Scientist: The target is a Chloroflexota molybdopterin oxidoreductase, possibly one domain of it: MSEQRHFICITCPVGCAIDALVEGDELLEIKGHACNRGIAFIREELSAPKRMLTTTVRVEKGELPLVPVRSAEALPKEALLKVASLLRRVVLEAPISEHQLVMGDVLHTGVDIITSRAVSRSEN
The starting binder is a nanobody: EVQLVESGGGVVQPGGSLRLSCAASGFTLIGNKLYWYRQAAGIERELIASISSDGSTSYVDSVKGRFTISRDNSENTMYLQMNSLRAEDTGLYYCATMYEDEGLLRQVWGQGTLVTVSS

A model of the two together, with the target as the first chain:
Amino acid sequence: MSEQRHFICITCPVGCAIDALVEGDELLEIKGHACNRGIAFIREELSAPKRMLTTTVRVEKGELPLVPVRSAEALPKEALLKVASLLRRVVLEAPISEHQLVMGDVLHTGVDIITSRAVSRSEN
Amino acid sequence: EVQLVESGGGVVQPGGSLRLSCAASGFTLIGNKLYWYRQAAGIERELIASISSDGSTSYVDSVKGRFTISRDNSENTMYLQMNSLRAEDTGLYYCATMYEDEGLLRQVWGQGTLVTVSS
């Protein structure tokens, strides 16, 4: 889906107001730029990297000692290590359902972390 | 002892309303994101609503416009107002959150309160 985004170019003293029509990170149309620096600025702003997070968290009383978890959506690349570090502190207690919420809105990203599989409670 | 206790479940006719409560003890809800889940027979527990520490809310499509999650930090309690109830809303309703325990983050669940929607 395309969307209209508005930028102020900061690469030179002119400070052009630029309107861009984008689809994902693809620049479809641009208006208001005065030079190639404005175009390059917009492309860098649009390409801010996001990554899906996958890892494991500890499980107590489960048939497995760990459960795989993932982000529900891609996270900003700069948040990945911080979110992974936070998840190393998490301990879940079995039984665990698939797609169970582990931690919501991690580090104010609006992204939830969910389990990727179920883990049954151990018989111990 | 860290505990969440749901209450307010019951039997109600279609189109009716119920208000669920989730009271926390042994820790504070302040600063924590809070969740309501439900589990119908033969189905996995599903997340239906959440409320962030700043008060922003999220709902699954099947309950949007009918259910309202809220929190009262002074009473250490979360609520779920359920309006326009339907038969498919029947199930066990659980509240959940995370709390810190000696540097670890632990998930805590309530025991569940039963909601039955039938004529």
Where do they meet?

Colleague: Along the target's V90–E93 strand, with helical R89 just before it and the Q100–D105 loop nearby. Numbering is sequential along each chain, not an antibody scheme. In the binder's CDR3, L105 pairs backbones with target R89 and V91, while E100 and R106 form salt bridges with target R89 and E60, respectively. All structures here are predicted, and the binding outcomes are computed from them, not measured.

Scientist: What does K33D/G103D do to the binder?

Colleague: Predicted affinity increases, making this the working design. In CDR1, K33 rests against target G104 and D105, whereas D33 has no steady partner. Binder 103 keeps its backbone hydrogen bond to target R89, and binder Q107 trades a bond to target L101 for bonds to the V91 and E93 backbones. Better strand pairing may help, but neither swap is isolated.

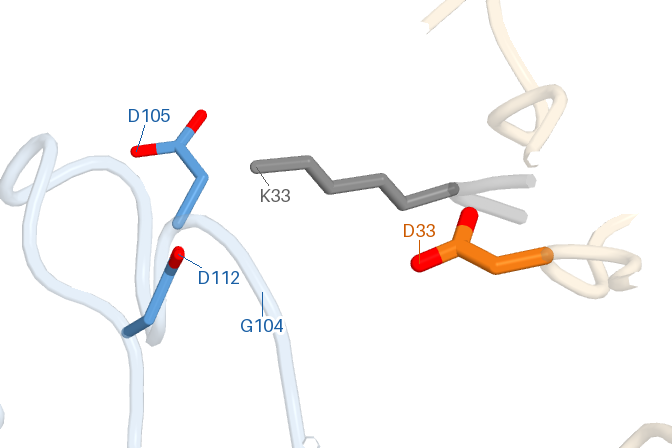
K33D near target G104, D105 and D112, with the old side chain gray, the new one orange and target residues blue. Dashes in these pictures mark polar contacts in a single prediction; the text counts only contacts that most of the models share.

Scientist: And D103Y/L104W/L105W?

Colleague: Computed binding goes down sharply. Y103 adds packing against target R89 and W104 reaches target R58, but the binder shifts and its Q107 loses both new bonds. Three large rings may be too bulky for this strand.

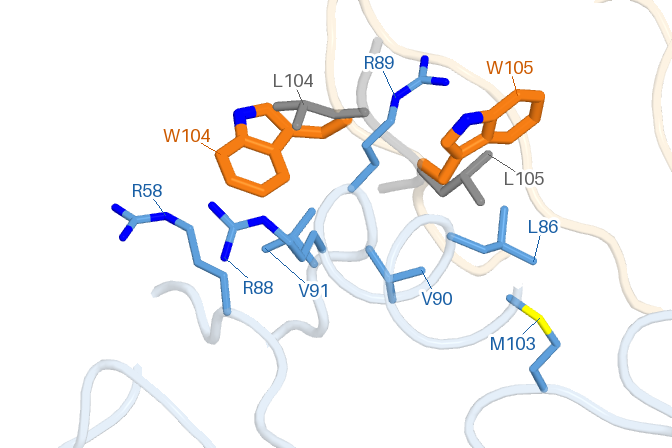
L104W and L105W around target R58, R89, V90 and V91.

Scientist: What about S52T, in CDR2?

Colleague: Predicted affinity is essentially unchanged, so S52 stays. Neither residue steadily touches the target.

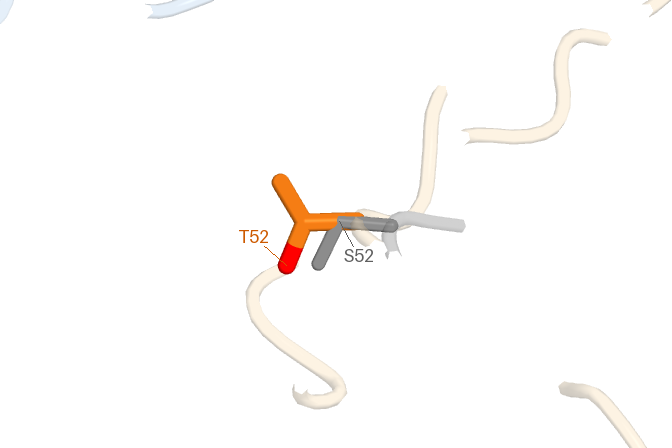
S52T, with no target residue close enough to draw.

Scientist: How does D103E/R106G fare?

Colleague: It is strongly disfavored by the calculation, which finds no reliable placement for the binder. Glycine cannot replace R106's salt bridge to target E60, a plausible cause, though E103 could contribute.

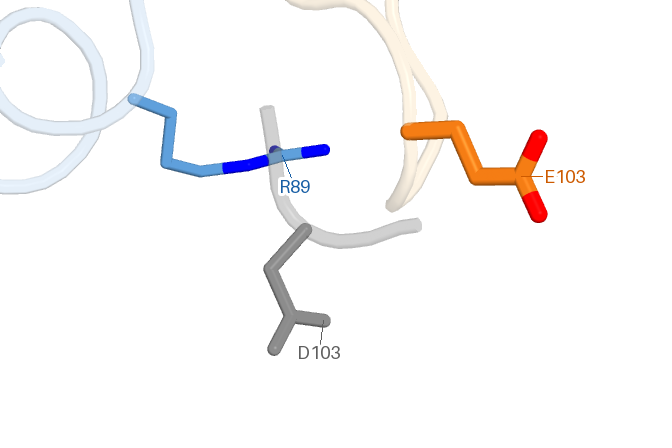
D103E near target R89, overlaid on the earlier pose.

Scientist: Q107H on its own?

Colleague: Predicted affinity decreases. Q107 bonds to the target's V91 and E93 backbones and lies against L92, while H107 turns to target V102 instead. That probably loosens the hold on the strand.

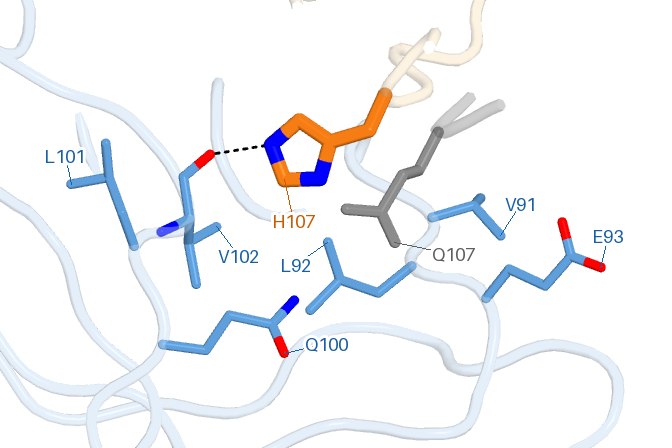
Q107H among target V91, L92, E93 and V102.

Scientist: What happens with L104E?

Colleague: Computed binding goes down. Leucine lies against target R89 and V91; glutamate keeps V91 and forms a salt bridge with target R58. That apparently fails to repay the lost contacts, including the R89 packing and binder Q107's bond to target E93.

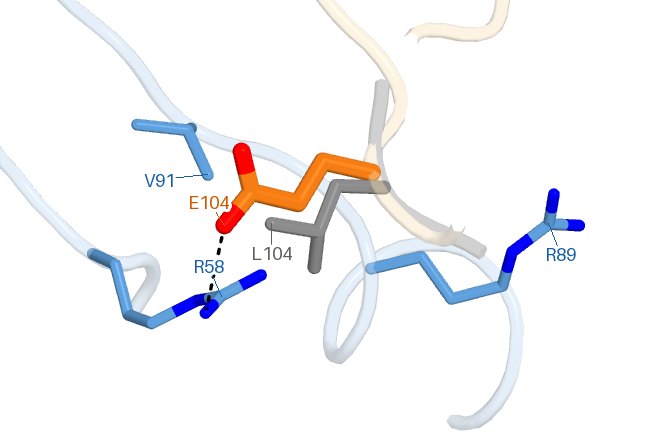
L104E beside target R58, R89 and V91.

Scientist: And E100N/L104V/R106D?

Colleague: Predicted affinity decreases steeply, with no dependable pose to inspect. The swaps remove the charges that pair with target R89 and E60, and shorten the leucine resting on target V91. D106 might also repel target E60.

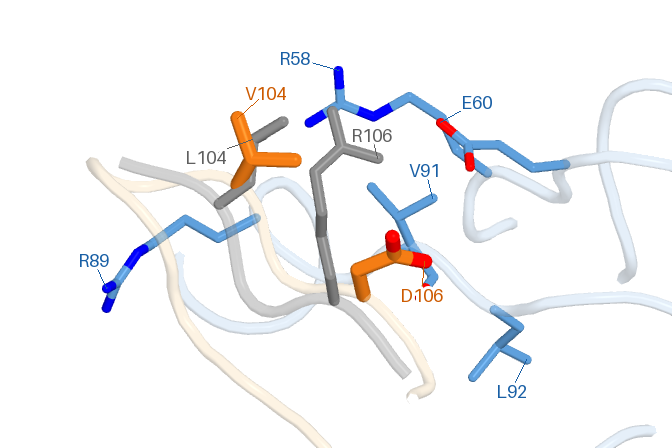
L104V and R106D on the earlier pose, near target E60, R89 and V91.

Scientist: What comes of D54S/L105F/Q107H?

Colleague: The calculation favors this step, and it becomes the working design. F105 keeps leucine's backbone pairing and contacts with target R89 and V90, and also reaches target M103, whose thioether suits an aromatic ring. S54 touches target D105, where D54 has no steady contact, and H107 lies against target L92 and E93. The binder shifts, bringing its D33 onto target L101, M103 and G104. Q107H alone is disfavored, so context seems to matter, and no single swap earns the credit.

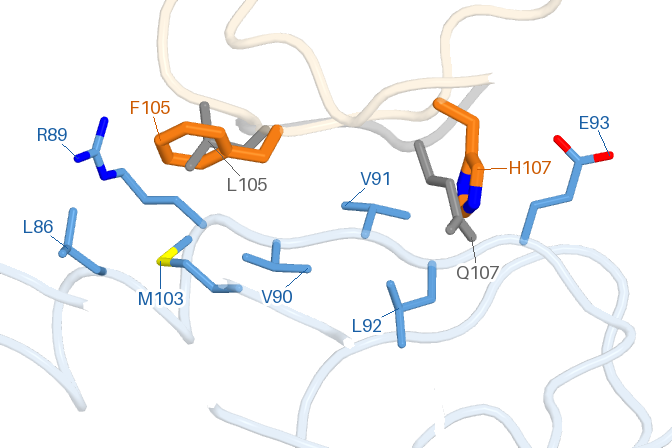
L105F and Q107H along target R89–E93, with L86 and M103.

Scientist: What about M98L?

Colleague: Computed binding goes up, and the swap joins the working design. Both side chains touch target L92, so the contacts don't explain the gain. The less flexible leucine may simply fit more readily.

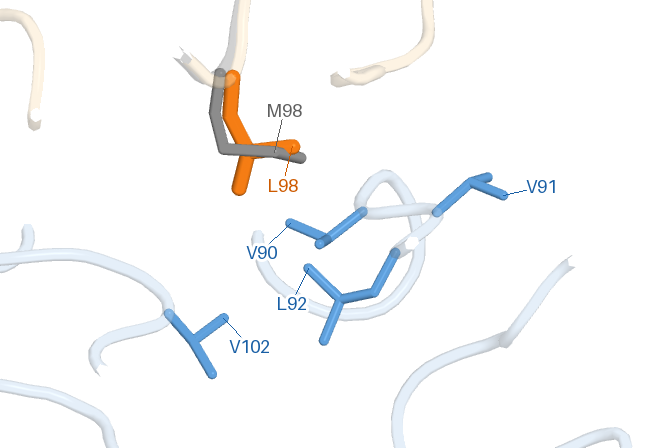
M98L near target V90, L92 and V102.

Scientist: Then L98R/E100S/F105W?

Colleague: It is heavily disfavored by the calculation. R98 leaves target L92 for V90 and V102, and S100 cannot keep the salt bridge to target R89. W105 retains the backbone pairing but loses F105's contacts with target L86 and M103, suggesting that the larger ring fits less well.

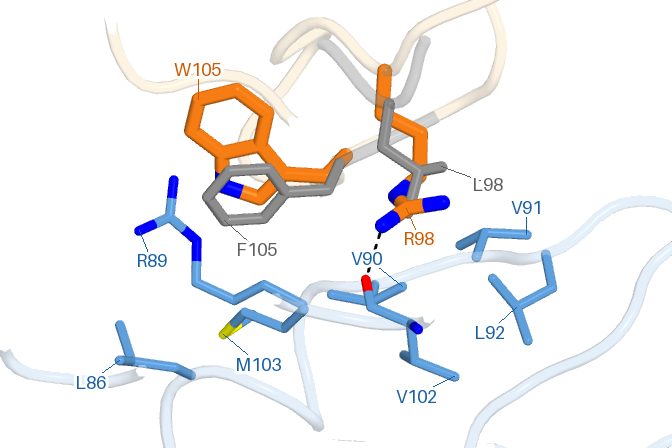
L98R and F105W with target L86, R89, L92 and M103.

Scientist: How about L98W/D103V/R106W?

Colleague: Computed binding falls a long way, and the binder's position becomes uncertain. Tryptophan cannot supply R106's charge to target E60, and W98 may crowd the spot beside target L92.

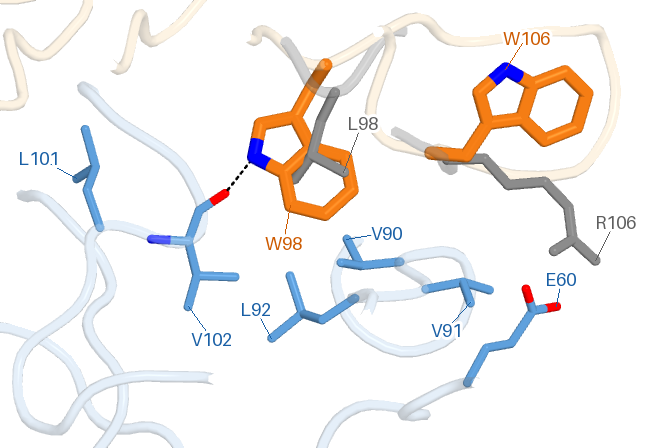
L98W and R106W superimposed on the earlier pose, near target E60, V91 and L92.

Scientist: What if D103G/F105L restores two starting residues?

Colleague: Predicted affinity decreases. G103 only grazes target R89, losing the hydrogen bond. L105 still pairs with the strand and touches target V90, but gives up packing against L86, R89 and M103. Either loss could matter.

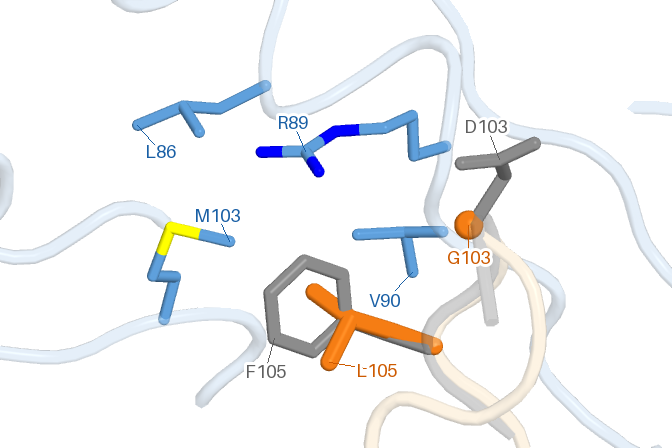
D103G and F105L beside target L86, R89, V90 and M103.

Scientist: And L98V?

Colleague: Computed binding goes down sharply. Valine loses target L92 and merely brushes V102, while binder H107 and W109 lose their hydrogen bonds to target E93. Hydrophobicity alone seems insufficient: the position apparently needs the reach of leucine or methionine.

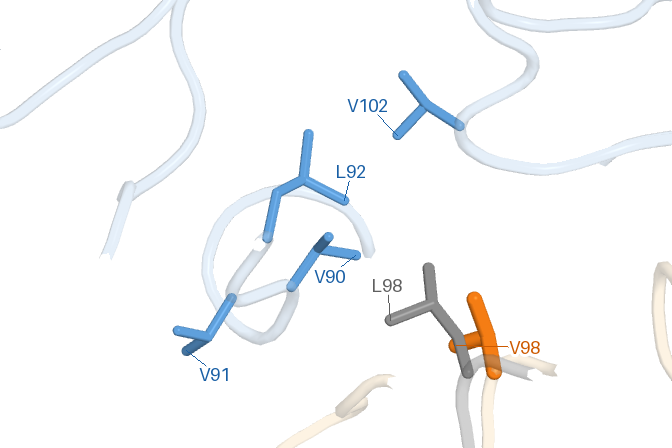
L98V near target V90, L92 and V102.

Scientist: What does D33T/D103G do?

Colleague: Predicted affinity decreases greatly. D33 lies against target L101 and M103 and bonds to the G104 backbone, whereas T33 hardly reaches G104. G103 again loses its bond to target R89. The binder shifts, and its Y35, E44 and L47 lose contacts too, so the disruption seems to spread beyond the swaps.

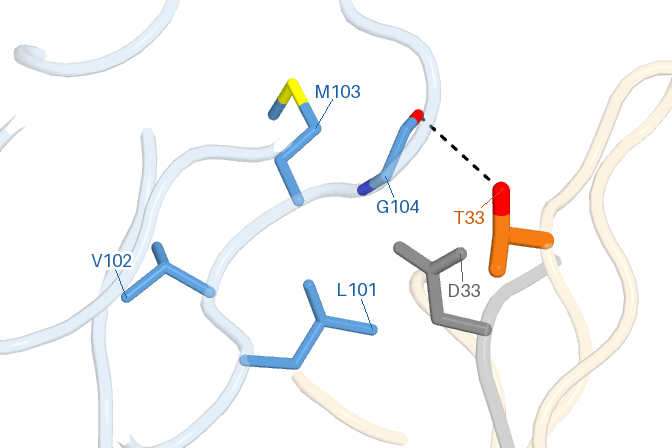
D33T beside target L101–G104.

Scientist: And S50D/R106F?

Colleague: The calculation strongly disfavors it and yields no trustworthy pose. S50D puts a charge where serine meets hydrophobic target L101, and R106F removes the partner of target E60. Every step replacing R106 ends this way, which implicates that salt bridge, although other swaps always accompany it.

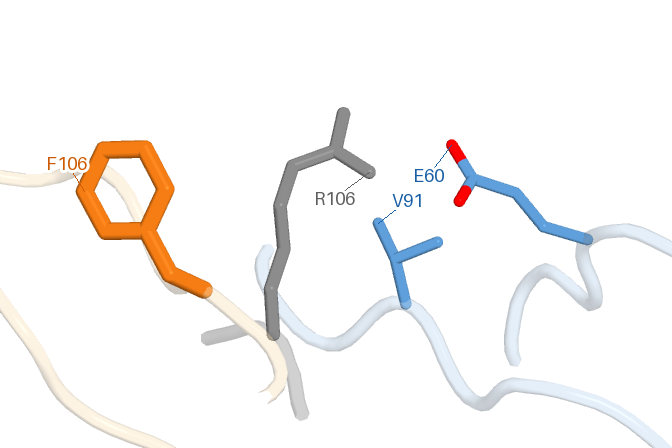
R106F placed on the earlier pose, beside target E60 and V91.

Scientist: What about D103Q?

Colleague: Computed binding holds about level, and D103 stays. Both residues bond to target R89 through their own backbone, so the negative charge appears dispensable.

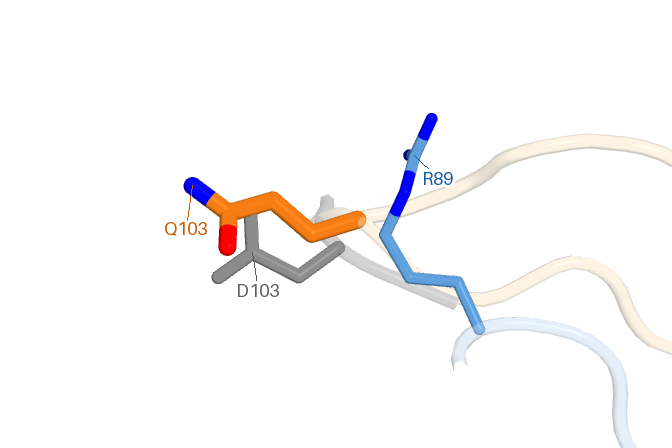
D103Q next to target R89.

Scientist: Which design comes out best overall?

Colleague: The one carrying K33D/D54S/M98L/G103D/L105F/Q107H, with a confidently modelled interface and predicted binding far above the start: EVQLVESGGGVVQPGGSLRLSCAASGFTLIGNDLYWYRQAAGIERELIASISSSGSTSYVDSVKGRFTISRDNSENTMYLQMNSLRAEDTGLYYCATLYEDEDLFRHVWGQGTLVTVSS

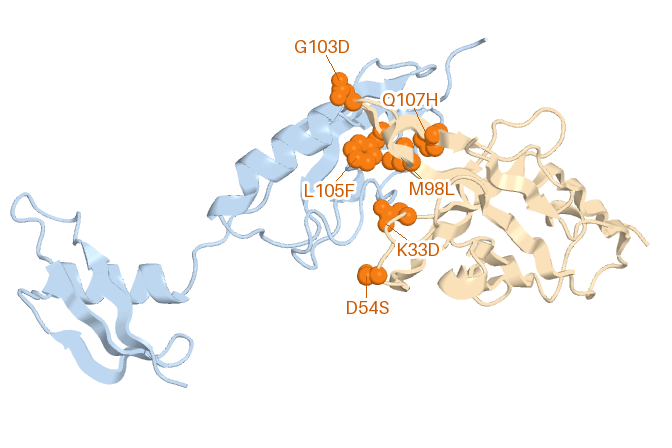
The final complex, with the target pale blue, the binder pale orange and side chains that differ from the start as orange spheres.

Scientist: So what does this target want from a binder?

Colleague: The predictions favor a CDR3 that pairs backbones with target R89 and V91 and covers the nearby hydrophobic surface with well-sized side chains. That means binder L98 against target L92, binder L104 against target R89 and V91, and binder F105 against target L86, V90 and M103. They also favor complementary charges, with binder E100 facing target R89 and especially binder R106 facing target E60.

Around that core, binder D33 and Y35 hold the target's L101–G104 loop, and binder H107 and W109 engage target E93, though H107 is favored only alongside other swaps. Binder 103 accepts aspartate or glutamine. Single swaps argue against valine at binder 98 and glutamate at 104. Combined swaps argue, less specifically, against removing either salt bridge, returning 103 to glycine, or loading CDR3 with tryptophan.